The target is a DUF3389 domain-containing protein from Vibrio.

Target sequence: MVISFKSGKVIATLHEIVVKIDGDHCTTLHSQVDAITLIGKGANVITSNSSETKWSVKLDNEEQLKELSAHIGIHIQ

Starting antibody Fv, numbered sequentially along each chain: VH: EVQLVESGGGVVQPGRSLRLSCAASGFTLSDHFMHWVRQAPGRGLEWVAVIFADGSDKHYVDSVKGRFTISRDNSKNTLYLQMNSLRAEDTAVYFCASLEFGRRNNKNYWGQGTLVTVSS VL: DIQMTQSPSSLSASVGDRVTITCRASQSINNYLNWYQQKPGKAPNLLIFAADKLQSGVPSRFSGSGSGTEFTLTISSLQPEDFAAYYCLQFSSNSLTFGQGTRLEIK

Computed backbone of the complex, before any changes:
């Protein structure tokens, strides 16, 4: 599954979330699905918090966050 | 208590169809990726298919592509496998499973299986 | 497509023995590998997840190791109830692959 947002795309697989950020430096962020938290309440943020890395990405709107939530079965906080 | 209960297995002739069901209780099916796994008598486990939590993405083992369709009805908390154009090599016990991978308390739930026998 | 080669196919051992079962992947699967035990007539049970993490309720005599392409399940002191089939499962992509299994028989 692929969700496009203003600055790139979110790719969800069975066990992994990949965020690809557009631009000259081609940033790619990876996380296991079970390390993901989806933050709503106007924030519209994907966070990853694992023993190895932490990152966060803001999406454009709530609809994108809800679509991701439904696909991977993680509730929005 | 989580339960997965398969039904719809039986004996059928080659080229016929069967529809398997898996009724879930004790958890919300829409929170989970769901799988079918099969095991031919006296043989090993073979993964068959996965469906994503909202039913939008589906993946299959190559030997069943175009013949089998995995589906879900989250309002009925039920998983399905439509099996068309059955072949003798599809003979197996079919398990439905919720396979959580990684660190999410590892909720790996399996049904007890339903037998499908494809023979003349 | 990722192939999983599991060895040995069958194994006979005595109570108290140290038993080792291996899986090799055709390409790197990082730590995306589980080990399952299946007793006759039963559904599989998860033993080890993420290559080396022990599932809750599983005896500590079971351990997993490895990453990348080679993985090992070890039973440090075999017990009579460990008579079963054992399978590895890779989940590095949306298509899953079991190893062909190892049938463990207790002498």
């Amino acid at each position: 599954m692929v969700i496009s947002f203003k600055s790139g795309k979110v790719i969800a697989t069975l066990h992994e979330i990949v965020v690809k950020i557009d631009g000259d430096h081609c940033t790619t962020l990876h996380s296991q699905v079970d390390a993901i938290t989806l933050i709503g309440k106007g924030a519209n943020v994907i966070t990853s918090n694992s023993s190895e890395t932490k990152w966060s990405v803001k999406l454009d709107n709530e609809e994108q966050l809800k679509e991701l939530s439904a696909h991977i079965g993680i509730h929005i906080q | 208590e989580v339960q997965l209960v398969e039904s719809g297995g039986g004996v059928v002739q080659p080229g016929r169809s069967l529809r398997l069901s898996c009724a879930a209780s004790g958890f919300t099916l829409s929170d989970h990726f769901m799988h079918w796994v099969r095991q031919a008598p006296g043989r090993g486990l073979e993964w068959v298919a996965v469906i994503f939590a909202d039913g939008s993405d589906k993946h299959y083992v190559d030997s069943v592509k175009g013949r089998f369709t995995i589906s879900r009805d989250n309002s009925k908390n039920t998983l399905y496998l439509q099996m068309n154009s059955l072949r003798a090599e599809d003979t197996a016990v079919y398990f439905c499973a919720s396979l959580e991978f990684g660190r999410r308390n590892n909720k790996n739930y399996w049904g007890q299986g339903t037998l499908v026998t494809v023979s003349s | 497509d990722i192939q999983m080669t599991q060895s040995p196919s069958s194994l006979s051992a005595s109570v108290g023995d140290r038993v080792t079962i291996t899986c090799r992947a055709s390409q790197s699967i990082n730590n995306y590998l589980n080990w399952y035990q299946q007793k006759p007539g039963k559904a599989p049970n998860l033993l080890i997840f993420a290559a080396d993490k022990l599932q809750s309720g599983v005896p500590s005599r079971f351990s997993g190791s490895g990453s990348g392409t080679e993985f090992t399940l070890t039973i440090s002191s075999l017990q009579p109830e460990d008579f079963a089939a054992y399978y590895c499962l890779q989940f590095s992509s949306n298509s899953l692959t079991f190893g062909q299994g190892t049938r463990l028989e207790i002498k």

All structures here are computer models, and every effect on binding is a prediction that has not been tested by experiment.

If VL F91P is introduced into the starting antibody, binding is predicted to weaken. F91, in CDR-L3, rests against target H15 and hydrogen bonds to it through its backbone. With proline there, the model finds no reliable placement for the antibody. Proline removes the aromatic ring and restricts the backbone, and either change could disturb the fit around H15. The starting sequence remains the incumbent.

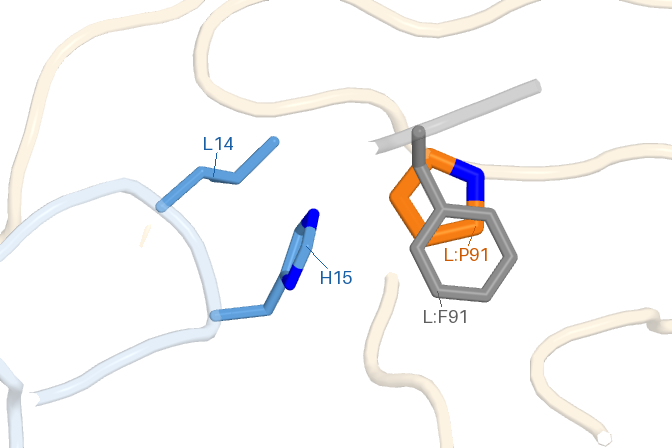
VL F91P beside target L14 and H15, with the old side chain in gray, the new one in orange and target residues in blue. Only one of the repeated predictions is pictured each time, with dashes for its possible hydrogen bonds; the text follows the consensus of the predictions, so the two can differ.

With VH D57E in place, predicted binding rises. In CDR-H2, D57 hydrogen bonds to the backbone of target M1. Glutamate keeps that bond and also reaches target H71, lying against it and forming a hydrogen bond, although VL L96 loses its contact with target L14. The extra methylene probably lets the same acidic group span the gap between M1 and H71. This design becomes the incumbent.

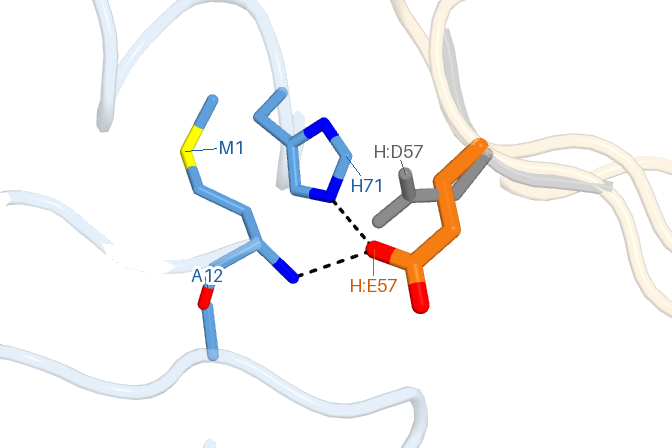
VH D57E with target M1, A12 and H71.

VH L29F strengthens binding in the model. Neither leucine nor phenylalanine at this CDR-H1 position makes lasting contact with the target, so the contacts do not explain the gain. Residue 29 usually points into the antibody, where a larger ring might support the loop, but that is conjecture. F29 joins E57 in the incumbent.

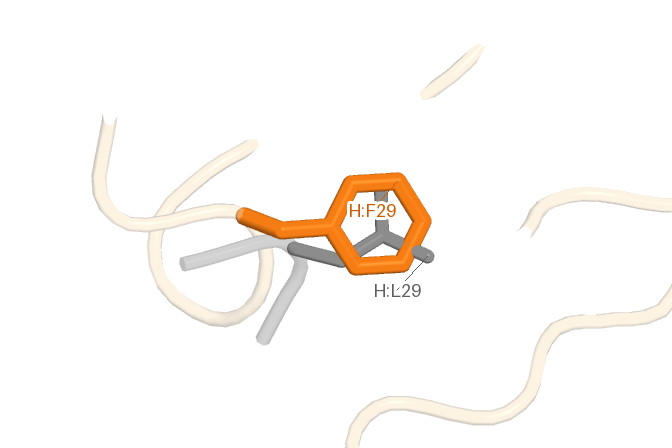
VH L29F, with no target residue near enough to be shown.

If VH D31N and VL Y32M/S92A are made together, predicted binding is much poorer. VH D31, in CDR-H1, lies against target H75 and hydrogen bonds to it, whereas asparagine only grazes target G73. In CDR-L1, methionine keeps the contact of Y32 with target H15 but gives up its packing on target Q32 and its hydrogen bond to target E16. In CDR-L3, the backbone hydrogen bond from S92 to H15 disappears. A new contact between VH F101 and target L14 does not compensate. The loss of polar contacts in several loops is a plausible cause, but no single mutation can be blamed, and the incumbent stays.

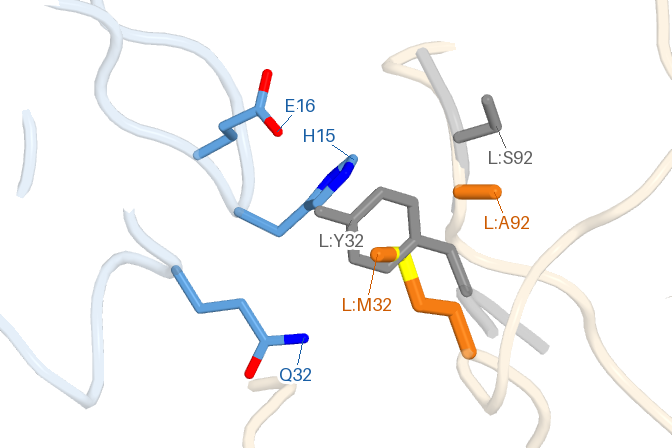
VL Y32M/S92A with target H15, E16 and Q32.

If VH E57S is introduced, binding is expected to weaken. Serine only brushes target H71, and the hydrogen bonds that glutamate makes to H71 and the target M1 backbone are gone. A short, neutral side chain appears unable to bridge these residues, so E57 is kept.

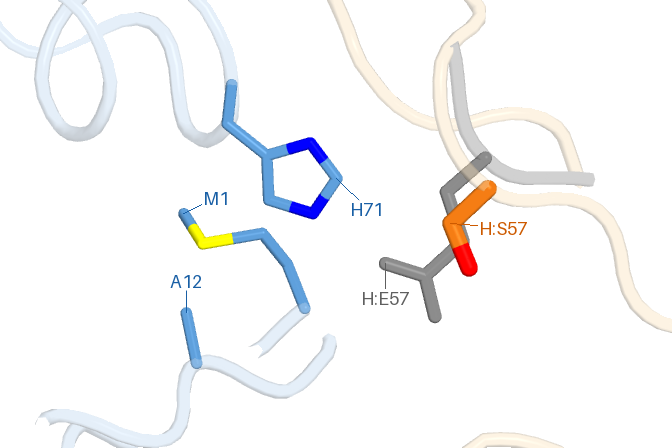
VH E57S with target M1, A12 and H71.

With VH D31A in place, computed binding falls. Alanine settles against target G73 but loses the packing and hydrogen bond that aspartate makes with target H75. Elsewhere, VH R104 gains a hydrogen bond to the backbone of target I36, and VL N94 loses contact with target T13. A methyl group cannot hydrogen bond to a histidine, which probably accounts for the decline. The incumbent keeps D31.

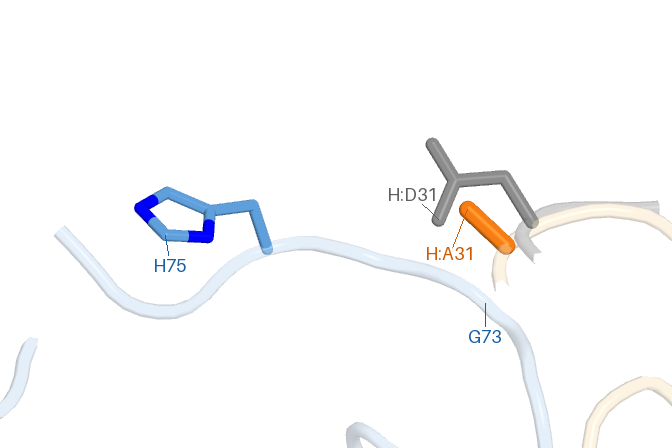
VH D31A with target G73 and H75.

Combining VH F52Y/G102D with VL F91L greatly weakens predicted binding. In the incumbent, VH F52 in CDR-H2 nestles against target T13, L14 and H71. The backbone of VH G102 in CDR-H3 hydrogen bonds to target D34, and that of VL F91 to target H15. The variant yields no dependable complex, so its contacts cannot be read. The added hydroxyl may crowd position 52, the new aspartate may repel D34, or leucine may fit poorly beside H15. This design cannot separate those possibilities, and none of its mutations is retained.

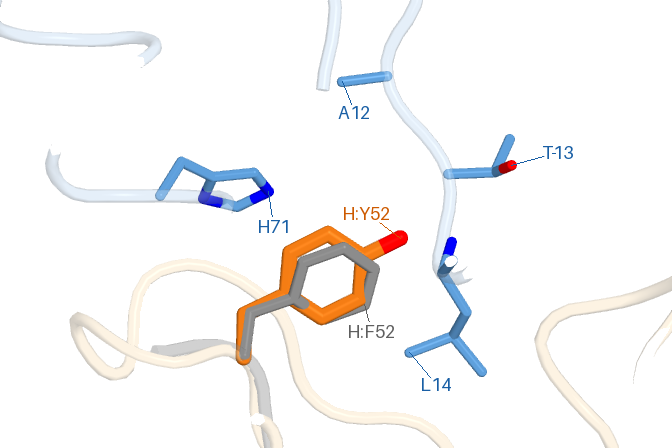
VH F52Y, with the variant overlaid on the incumbent's pose, near target A12, T13, L14 and H71.

If VH F101L is made, predicted binding is comparable. In the incumbent, this CDR-H3 phenylalanine leans on target Q32, while leucine only skims target L14 and H15. VH G102 and R104 gain hydrogen bonds to the backbone of target D34, and VL Y32 loses its bond to target E16. These shifts may offset each other, and the ring seems dispensable here. With no clear gain, F101 stays.

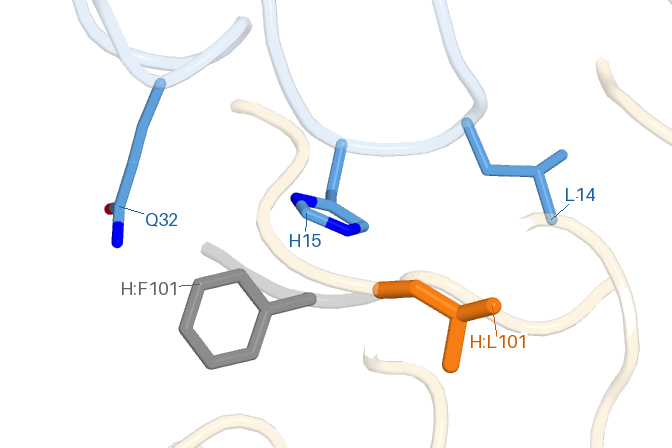
VH F101L with target L14, H15 and Q32.

If VH R103S is introduced, binding is expected to stay about the same. This CDR-H3 arginine has only glancing contact with target D34, A35 and S50. Serine hydrogen bonds to target Q32 and D34 and also engages D34 through its backbone, while the bond between VL Y32 and target E16 is lost. The positive charge apparently contributes little despite the nearby aspartate, and new hydrogen bonds need not bring a net gain. The incumbent is unchanged.

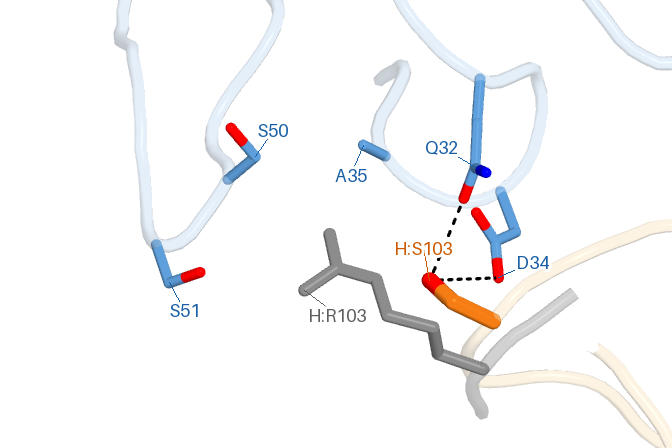
VH R103S with target Q32, D34, A35 and S50.

With VH F52H in place, predicted binding falls sharply. The phenyl ring fits against target T13, L14 and H71, but with histidine the model cannot settle on a binding pose. Histidine is also aromatic, yet it is smaller and more polar, which probably suits the nonpolar surface of L14 badly. F52 is retained.

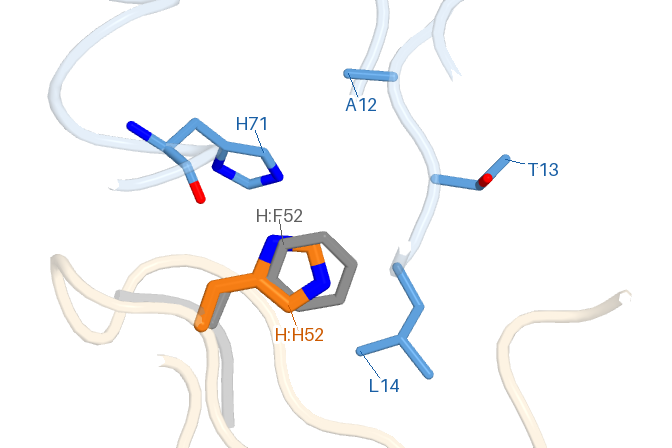
VH F52H with target A12, T13, L14 and H71.

VH D54Y greatly weakens binding in the model. D54 holds CDR-H2 against a target helix, with a backbone-to-backbone hydrogen bond to A70, packing on A70 and H71, and hydrogen bonds to the backbone and side chain of H71. The tyrosine variant has no trustworthy pose. A bulky, neutral ring probably cannot fit this close-set polar arrangement, and the incumbent stands.

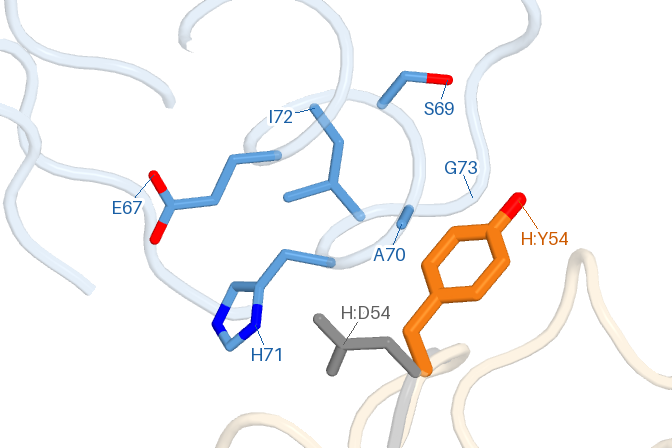
VH D54Y, with the variant overlaid on the incumbent's pose, near target E67, A70, H71, I72 and G73.

If VH D54N is made, modeled binding is poorer, though less drastically than with tyrosine. Asparagine preserves the backbone bond and packing with target A70 but loses contact with target H71. Because asparagine and aspartate are nearly the same size, the comparison suggests that shape is enough for A70 while H71 needs the carboxylate. D54 stays.

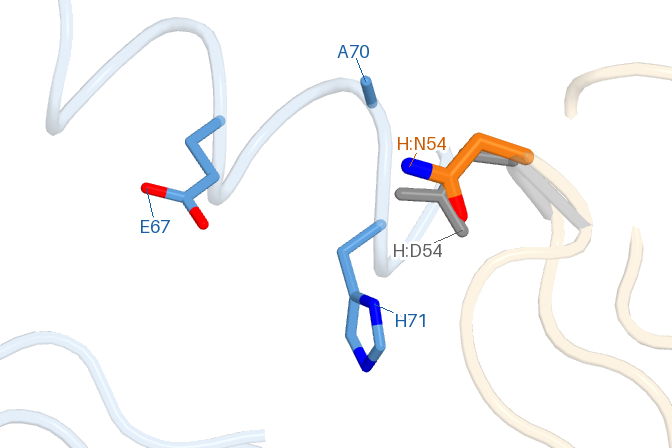
VH D54N with target E67, A70 and H71.

If VH D31E is introduced, predicted binding stays about the same. Glutamate keeps the hydrogen bond and packing with target H75 and adds contact with target G73. Set beside the alanine result, this suggests that an acidic partner for H75 matters more than its exact length. The incumbent continues with D31.

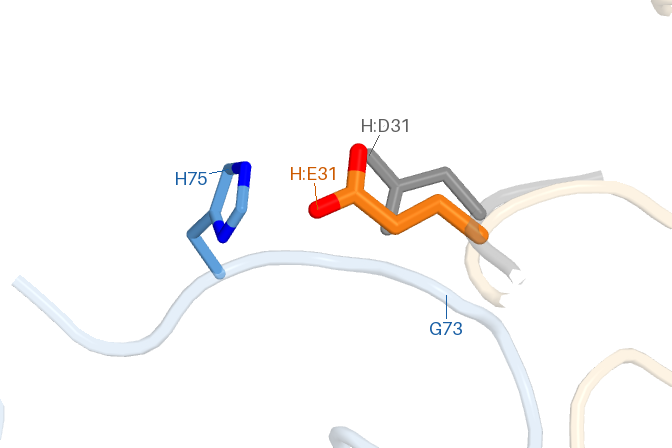
VH D31E with target G73 and H75.

With VH S56G/R103Y and VL Y32T in place, computed binding rises. Y103 replaces the loosely engaged arginine with a ring that lies against target Q32, and its backbone hydrogen bonds to target D34. The smaller VL T32 still contacts target H15 but gives up target Q32 and E16. In CDR-H2, glycine loses the hydrogen bond that S56 makes to target H71. Nearby, VH R104 gains packing on target A35 and VL F91 on H15.

One reading is that shrinking VL residue 32 makes room for VH Y103 to take over Q32, while the surrounding loops settle closer. None of these mutations is tested alone, so the credit belongs to the combination, which becomes the incumbent.

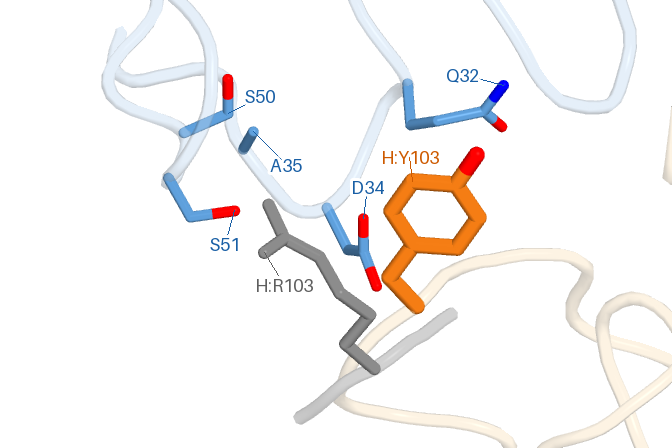
VH R103Y with target Q32, D34, A35 and S50.

VH E57N weakens predicted binding. Asparagine still rests on target H71 but no longer hydrogen bonds to it or to the target M1 backbone. Together with the aspartate and serine results, this suggests that position 57 benefits from both the reach and the charge of glutamate. E57 is kept.

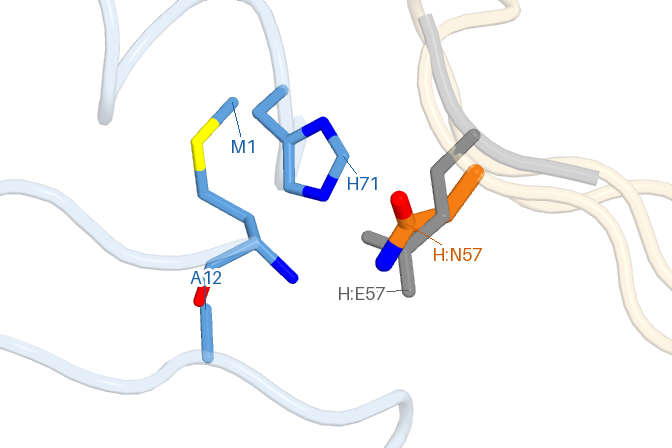
VH E57N with target M1, A12 and H71.

If VH F52L is made, binding is predicted to be much poorer. The packing of F52 against target T13, L14 and H71 gives way to a model with no credible bound arrangement. Leucine is hydrophobic but lacks a flat ring, while histidine has a ring but is polar. The site therefore seems to need both the shape and the nonpolar character of phenylalanine, and the incumbent stays.

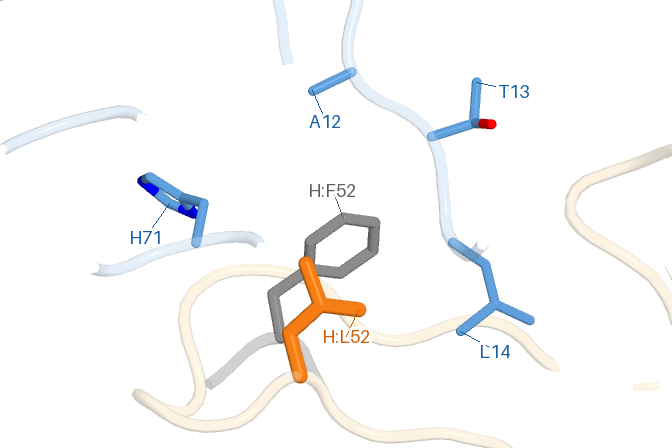
VH F52L with target A12, T13, L14 and H71.

The best design overall carries VH L29F/S56G/D57E/R103Y and VL Y32T. It is predicted to bind far better than the starting antibody, although confidence in its modeled interface is only moderate.

Final sequence: VH: EVQLVESGGGVVQPGRSLRLSCAASGFTFSDHFMHWVRQAPGRGLEWVAVIFADGGEKHYVDSVKGRFTISRDNSKNTLYLQMNSLRAEDTAVYFCASLEFGYRNNKNYWGQGTLVTVSS VL: DIQMTQSPSSLSASVGDRVTITCRASQSINNTLNWYQQKPGKAPNLLIFAADKLQSGVPSRFSGSGSGTEFTLTISSLQPEDFAAYYCLQFSSNSLTFGQGTRLEIK

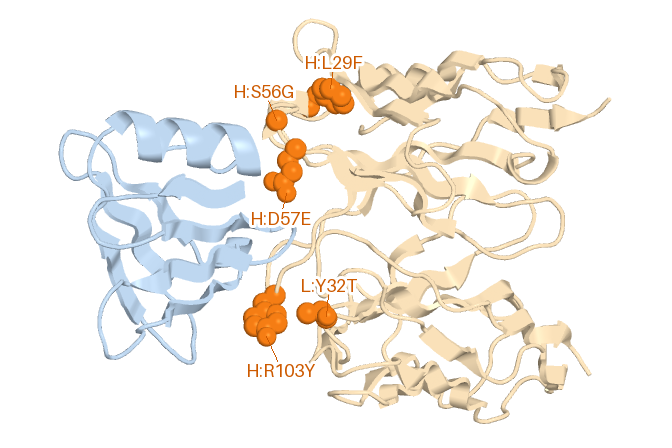
The final complex, with the target in pale blue, the antibody in pale orange and the side chains that differ from the start as orange spheres.

Against this target, the predictions favor a nonpolar aromatic center flanked by acidic partners for the target's histidines. VH F52 covers target T13, L14 and H71, with VH F33 alongside on L14 and I72. Target H71 is best served by a compact aspartate at VH 54 and a longer glutamate at VH 57, which also reaches the target M1 backbone. Target H75 pairs about equally well with aspartate or glutamate at VH 31. Away from the contacts, phenylalanine is preferred to leucine at VH 29.

Around target H15, Q32 and D34, the models allow more variety. VL F91 and T32 and VH F101 meet H15, while the backbones of VH Y103 and R104 hydrogen bond to D34. Leucine at VH 101 and serine at VH 103 are tolerated where tested, and VH Y103 is supported only together with VH G56 and VL T32. The predictions argue against replacing VH F52, adding bulk at VH 54, removing the acid at VH 31, 54 or 57, and placing proline at VL 91.